Changing a minibinder against the urease operon transcriptional activator

Our target was the urease operon transcriptional activator from Pseudomonadota, possibly just one domain of it: MDAAYRMKRPTDTPIAPVPHGDRVFNTRIRCHSVQSLRQVFIGLASICYVQRGKKRVHWNSRNLFSGPDELLLIAPGTEMNVGNLPKGGEYLADMVSIPPAVIERFRQRYPGQGAQGKPPASLTTMPHNPDILRAWRYLQESLHEQAAPELQSQAAESLLLALSLSGPVGALLQDRSDPMSIRIEQRLHMLPPEQRTLECVADAFHCSVSTLRRRLAREQTGFRRLLDNVQLGQALEQLQTSSLPIAEIAASCGYESASRFSIRFRQHYGLSPSELRQTRQ

We started from this 89-residue minibinder: SDLDVSKLTPKGKKIYKEYEKKANEVNEKYSSGELTSKEADKYIKQLDKLLDQVPDKDDDFKIHIAPFITRLDDIYDLLEYIEDLRNGN

Modelled complex:
């Protein structure tokens, strides 16, 4: 039973993945042996609370640790190496992902709140306090009980406010000047699978398909590569949150070859889907 | 990288022969400048299908061909970009 939730858990994920769209969502990570992952891309502003064990994050040649006495704040578009480290045989963490629409609404409602000074680092830790923990628990309950999307968004804004009153949260609130490839990858994470096309992304960025291709080529990448990265990230989420068969996860994420999926997953994250699942039990 | 074809299962050897034929076709068309993005996509799909047919016992074969298919994904993106330039975009 999870202490962060009341008595009811979210239902297990359906066979086909459902993209989160513009909704706030939580990813619960539980493991009983060390999980080491490379190149974890965080597409949305995220707040991670490690309830048991410790999270190690390697980013920009620095190691950061986050445990039960603090929250880890992650800027959208951050890529990092992650170690999820059990204590007493268990690691348990919740990571809340906040879509841009909620961040924008917070900025409009509380102009300048939490955004003073120099731009903050993409990753930071913040000690929690009673206000932060109350806002966190309310958000978790709202998500778990599947409250109306508007109530979930309000709960996320309350958490942002509580954090901003305790310290700088500018990383979560930043306007983006990231390379085009990072911005496209973030957008793809929010789109339903059938809309993950270069045409839909070009519309969202108010430019032509050819312009997007040209900008990606200048960054030495391409749309199919970015889509593959998004599919791997979606698969990682499903491996962390469900017991679906690995072949079903691969298929639902658009892989025609389960073997290619497993090899690509290992190349990217540093361990196979099977190895990741083994860390959970 | 070091694939010993003689150690593959009989089914693995059969699939390897098909893989080798398609890989050679792709490489020839690419080096000659004749490979289109449409053809690359078709080869990717065919090669993914072959990979999935490889027996679990032939894991070295799966490891060998998956990087080739992944590089072909990158080539597909490059070909689309080049084709846009040729069309004045």

Every effect on binding described here, like every structure, was predicted by computer rather than measured.

Round one tried p.Asp48Asn + p.Asp77Glu, in the binder's second and third helices. The starting design had no reliable placement on the target, so neither aspartate had known partners. By the model, the variant was less likely to bind. It too lacked a dependable pose, and the effects of neutralizing one acid and lengthening the other could not be separated.

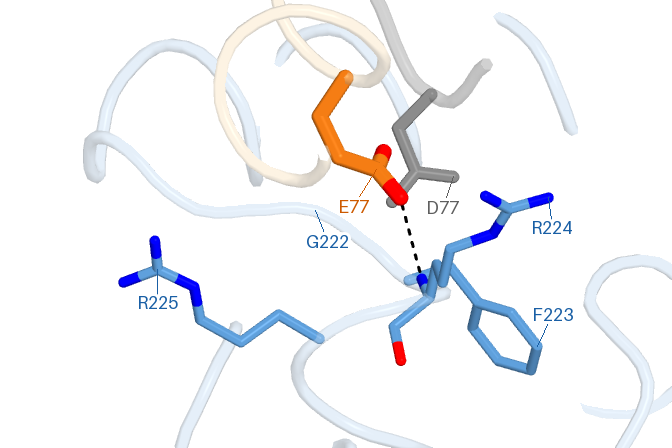
The binder's p.Asp77Glu, with the old side chain gray, the new one orange, and target Gly222, Phe223, Arg224 and Arg225 blue. Only one of the repeated predictions is pictured each time, with dashes for its possible hydrogen bonds; a bond that most other predictions lack is treated as absent in the text.

Back at the start, round two made p.Lys45Ile + p.Asp52His, replacing charged second-helix residues whose contacts were unknown. The model rated this pair less likely to bind. No trustworthy interface emerged to explain why.

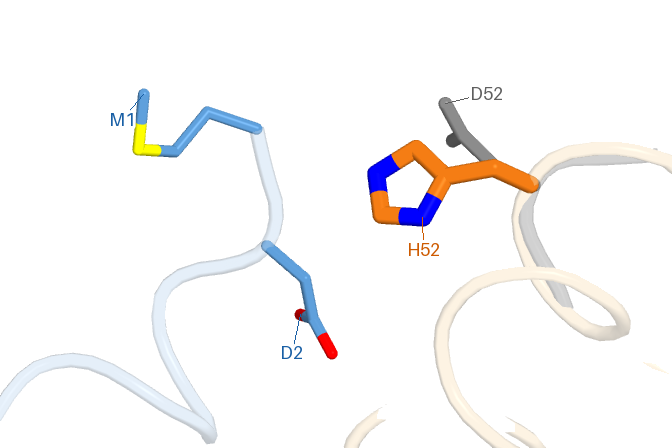
The binder's p.Asp52His with target Met1 and Asp2, the old binder overlaid on the new pose.

Round three combined p.Leu51Ser + p.Ala66Phe, in the second and third helices, again without established contacts. Binding became less likely in the prediction. The pose stayed uncertain, though either losing a hydrophobic leucine or adding a bulky ring might have disturbed packing.

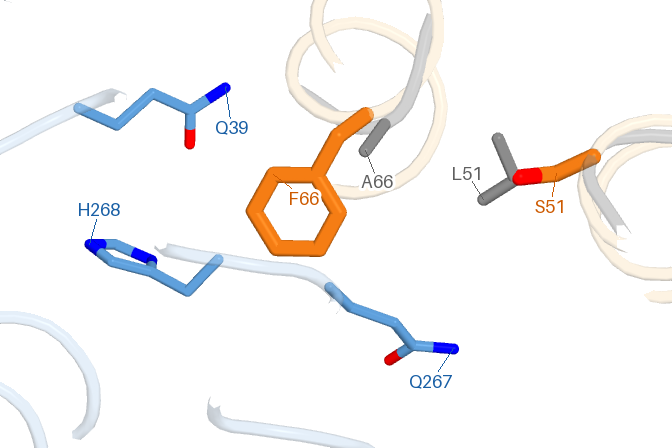
The binder's p.Leu51Ser + p.Ala66Phe with target Gln39, Gln267 and His268, the old binder overlaid on the new pose.

In round four, p.Asp52Arg + p.Asn89Leu reversed a second-helix charge and made the binder's terminal loop residue hydrophobic. Neither original had an identifiable partner. The design came out less likely to bind, by the model, with no clear contacts to interpret.

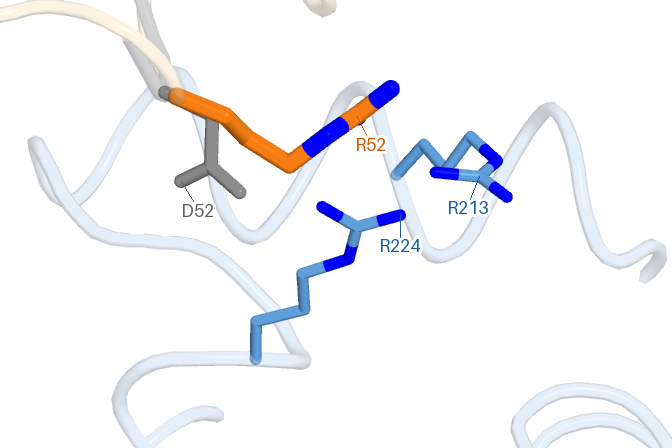
The binder's p.Asp52Arg with target Arg213 and Arg224, the old binder overlaid on the new pose.

Round five tested p.Asp48Asn + p.Tyr76Glu, removing an acid from the second helix and adding one to the third, at sites with unresolved contacts. The model judged binding less likely. Placement remained doubtful, and neither change could be blamed individually.

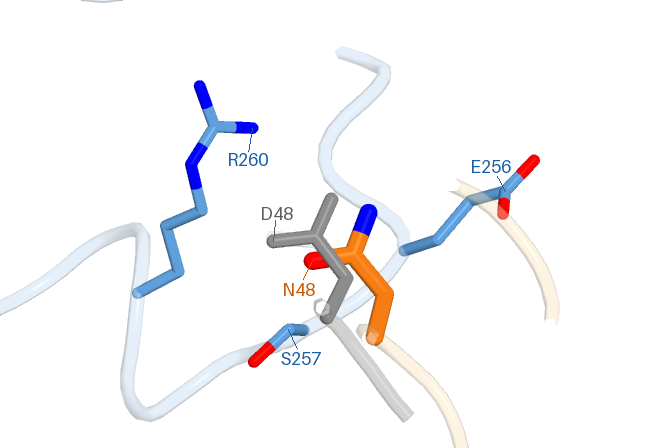
The binder's p.Asp48Asn with target Glu256, Ser257 and Arg260.

Round six made p.Leu51Pro alone, at the second-helix leucine with no assigned partner. This variant was predicted less likely to bind. It gave no firm pose, but proline lacks the backbone amide hydrogen that a helix uses, so it may have disrupted the fold.

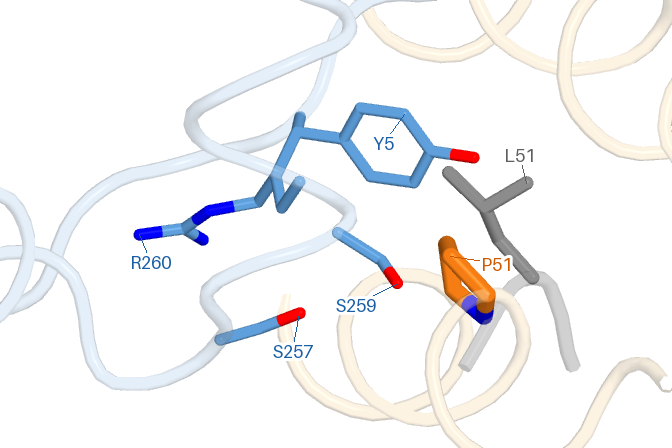
The binder's p.Leu51Pro with target Tyr5, Ser257, Ser259 and Arg260.

The start was still the best design so far when round seven applied p.Asp48Thr + p.Asp77Leu, removing acids of undetermined role from the second and third helices. The modelled likelihood of binding fell. Without a credible interface, the cause stayed open.

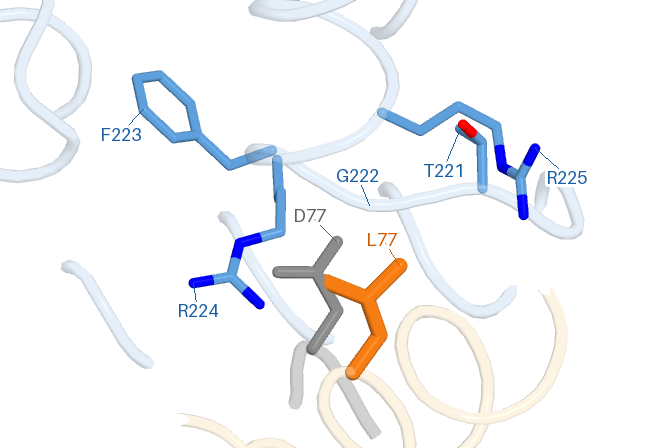
The binder's p.Asp77Leu with target Thr221 through Arg225.

Round eight brought p.Asp84Tyr, late in the third helix, where the aspartate's contacts were undefined. The model found the tyrosine version less likely to bind. Its placement was unreliable, leaving both lost charge and added bulk as possible reasons.

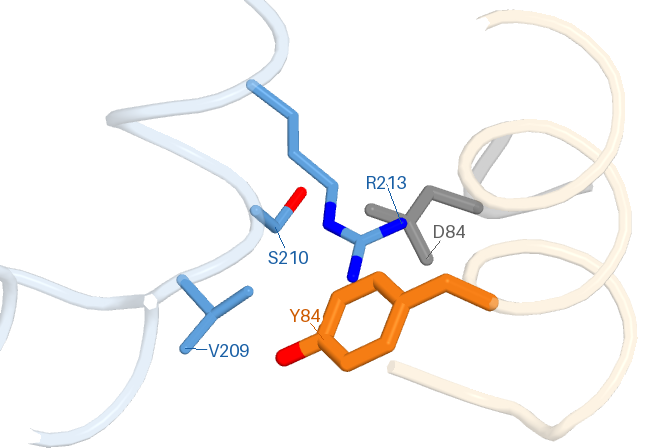
The binder's p.Asp84Tyr with target Val209, Ser210 and Arg213.

For round nine, p.Ile44Trp + p.Asp48Pro altered second-helix residues about a turn apart, neither with known target partners. Binding was less likely, by the model. No convincing pose appeared, and either a large indole or a mid-helix proline could have strained the binder.

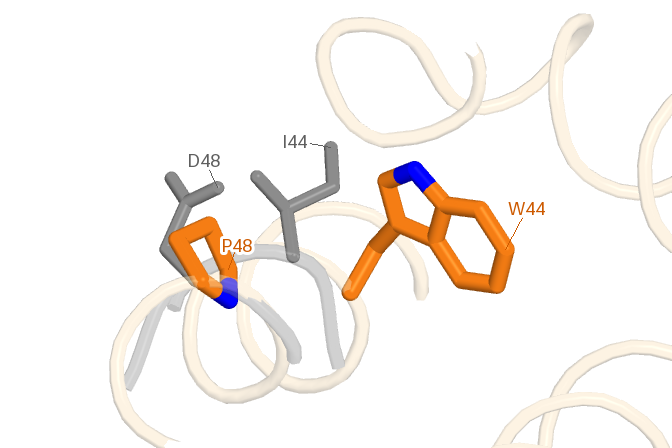
The binder's p.Ile44Trp + p.Asp48Pro, the old binder overlaid on the new pose, with no target residue near enough to draw.

Round ten used p.Glu80Trp to swap a third-helix acid, its contacts uncertain, for a large aromatic residue. That left the design less likely to bind in the model. The structure was too doubtful to supply a reason.

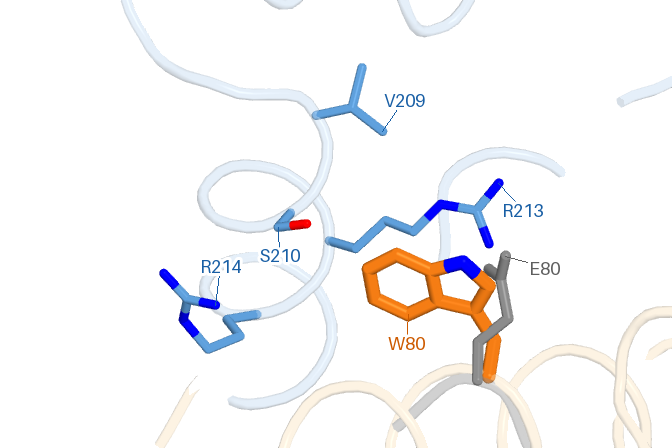
The binder's p.Glu80Trp with target Val209, Ser210, Arg213 and Arg214, the old binder overlaid on the new pose.

In round eleven, p.Asp73Glu lengthened a third-helix acid that had no established partner. The prediction made binding less likely. Contacts remained unresolved, but because the charge was preserved, side-chain length or shape may have mattered.

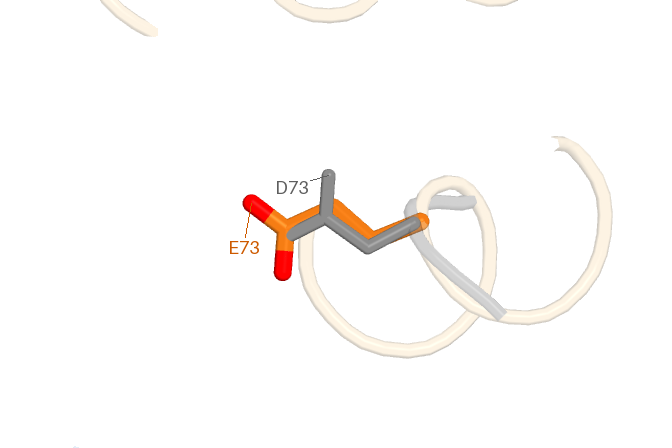
The binder's p.Asp73Glu, the old binder overlaid on the new pose, with no target residue within drawing range.

Round twelve tried p.Asp52Ile, at a second-helix aspartate whose partners were still unknown. By the model, the result was less likely to bind, and it had no settled pose. Histidine, arginine and isoleucine had now all appeared here in losing designs, suggesting that the acid was useful, although only isoleucine was tested alone.

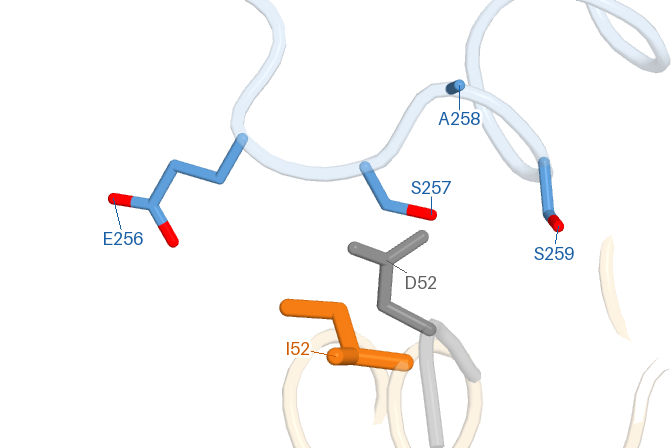
The binder's p.Asp52Ile with target Glu256, Ser257, Ala258 and Ser259.

Round thirteen made p.Asp77Val in the third helix, with no dependable contacts for the old residue. The model again called binding less likely, and placement stayed unclear. Together with the earlier paired changes to glutamate and leucine, this hinted that a short acid suited the position.

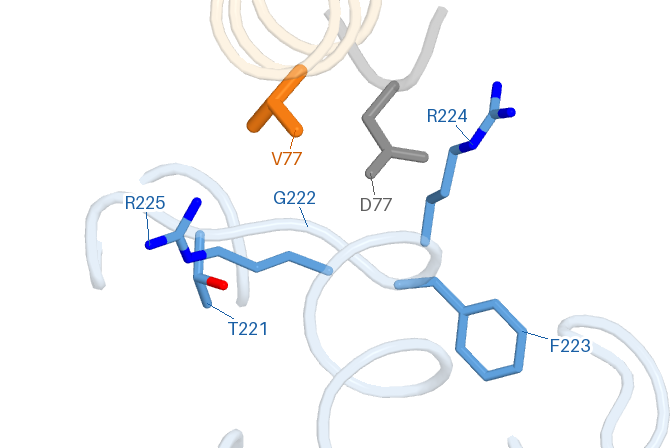
The binder's p.Asp77Val with target Thr221 through Arg225.

Round fourteen tested p.Asp48Asn + p.Pro67Asn, in the second and third helices, where neither original had assignable contacts. This design was far more likely to bind, by the model, and became the best design so far. Now we could read an interface: binder Asn48 rested against target Ser257, and binder Asn67 hydrogen-bonded to target Gln267. Replacing proline may have steadied the third helix while supplying an amide for that bond. Still, p.Pro67Asn was never tried alone, and p.Asp48Asn had appeared in two losing pairs, so the credit belonged to the combination.

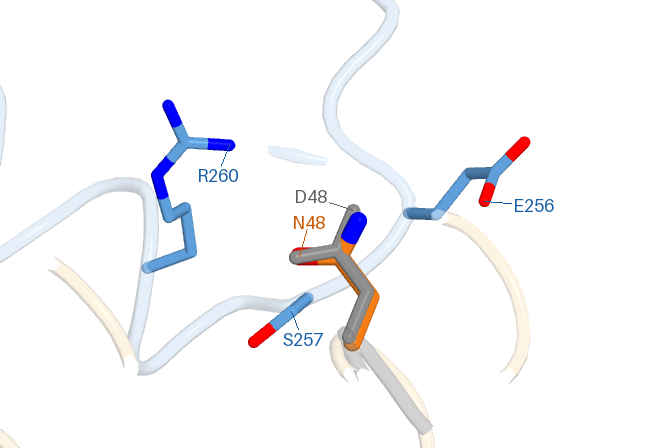
The binder's p.Asp48Asn with target Glu256, Ser257 and Arg260.

Keeping both asparagines, round fifteen added p.Leu51Val + p.Tyr76Phe. In the binder's second helix, Leu51 had touched target Ser259 and Arg260, while its third-helix Tyr76 lay against target Arg224. The model rated the variant more likely to bind, and both changes were carried forward. Binder Val51 now touched only target Ser259, binder Phe76 stayed against target Arg224, and binder Asp52 gained a hydrogen bond to target Ser259. Perhaps the smaller valine let its neighbor approach, while the ring needed no hydroxyl to lie along arginine. Neither change was isolated.

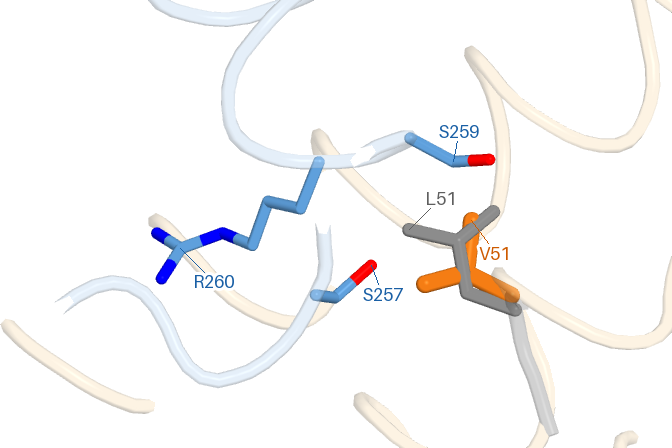
The binder's p.Leu51Val with target Ser257, Ser259 and Arg260.

On that background, round sixteen made p.Ala66Val, where the binder's third-helix alanine had contacted target Ile263. Binding became more likely, by the model, and the change was kept. Binder Val66 nestled against target Arg260, Ile263 and Arg264. Elsewhere, binder Asn48 gained a hydrogen bond to target Arg260 as binder Thr70 lost its own to that residue. Valine's methyl groups plausibly filled space beside the isoleucine and the hydrocarbon stems of the arginines. The much larger phenylalanine had appeared here in a losing design, but alongside another change and on a different background.

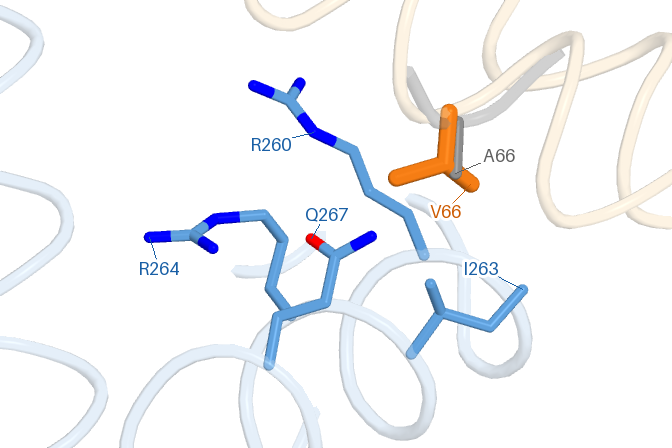
The binder's p.Ala66Val with target Arg260, Ile263, Arg264 and Gln267.

The overall best design therefore carried p.Asp48Asn + p.Leu51Val + p.Ala66Val + p.Pro67Asn + p.Tyr76Phe. It had a confidently predicted interface and was, by the model, far more likely to bind than the start. Its sequence was: SDLDVSKLTPKGKKIYKEYEKKANEVNEKYSSGELTSKEADKYIKQLNKLVDQVPDKDDDFKIHIVNFITRLDDIFDLLEYIEDLRNGN

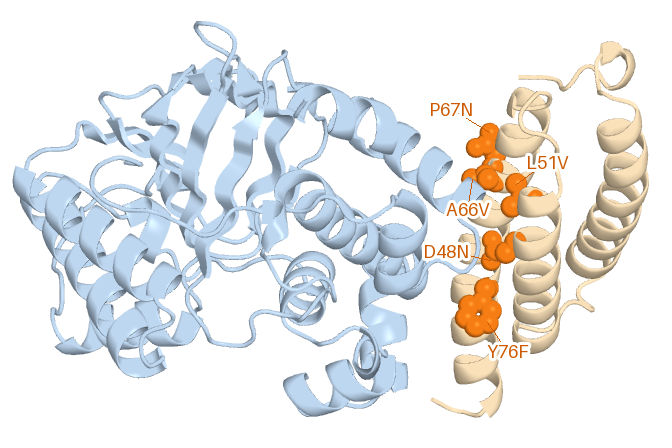
The whole final complex, with the target pale blue, the binder pale orange, and side chains that differ from the start as orange spheres.

So what did this target want? The predictions favored acids facing its arginine-rich surface. Binder Asp41 formed a salt bridge with target Arg224, binder Asp73 with target Arg224 and Arg260, binder Asp74 with target Arg225, and binder Glu80 and Asp84 with target Arg213. Short acids also reached the target's backbone, binder Asp52 at Ser259 and binder Asp77 at Phe223 and Arg224.

Around those charges, the predictions favored hydrogen-bonding amides at binder positions 48 and 67, with binder Lys62 bonding to target Ser259. They favored compact hydrophobic residues at binder positions 51 and 66, joined by binder Ile63 against target Ile263. Aromatic rings sat well beside arginines, with binder Phe76 along target Arg224 and binder Tyr81 against target Arg214 and Ala217.

The predictions argued against putting proline in the contacting helices, replacing binder Asp52, Asp77, Glu80 or Asp84 with hydrophobic or aromatic residues, and lengthening binder Asp73. Those warnings came from designs with uncertain poses, so their link to the final contacts remained an inference.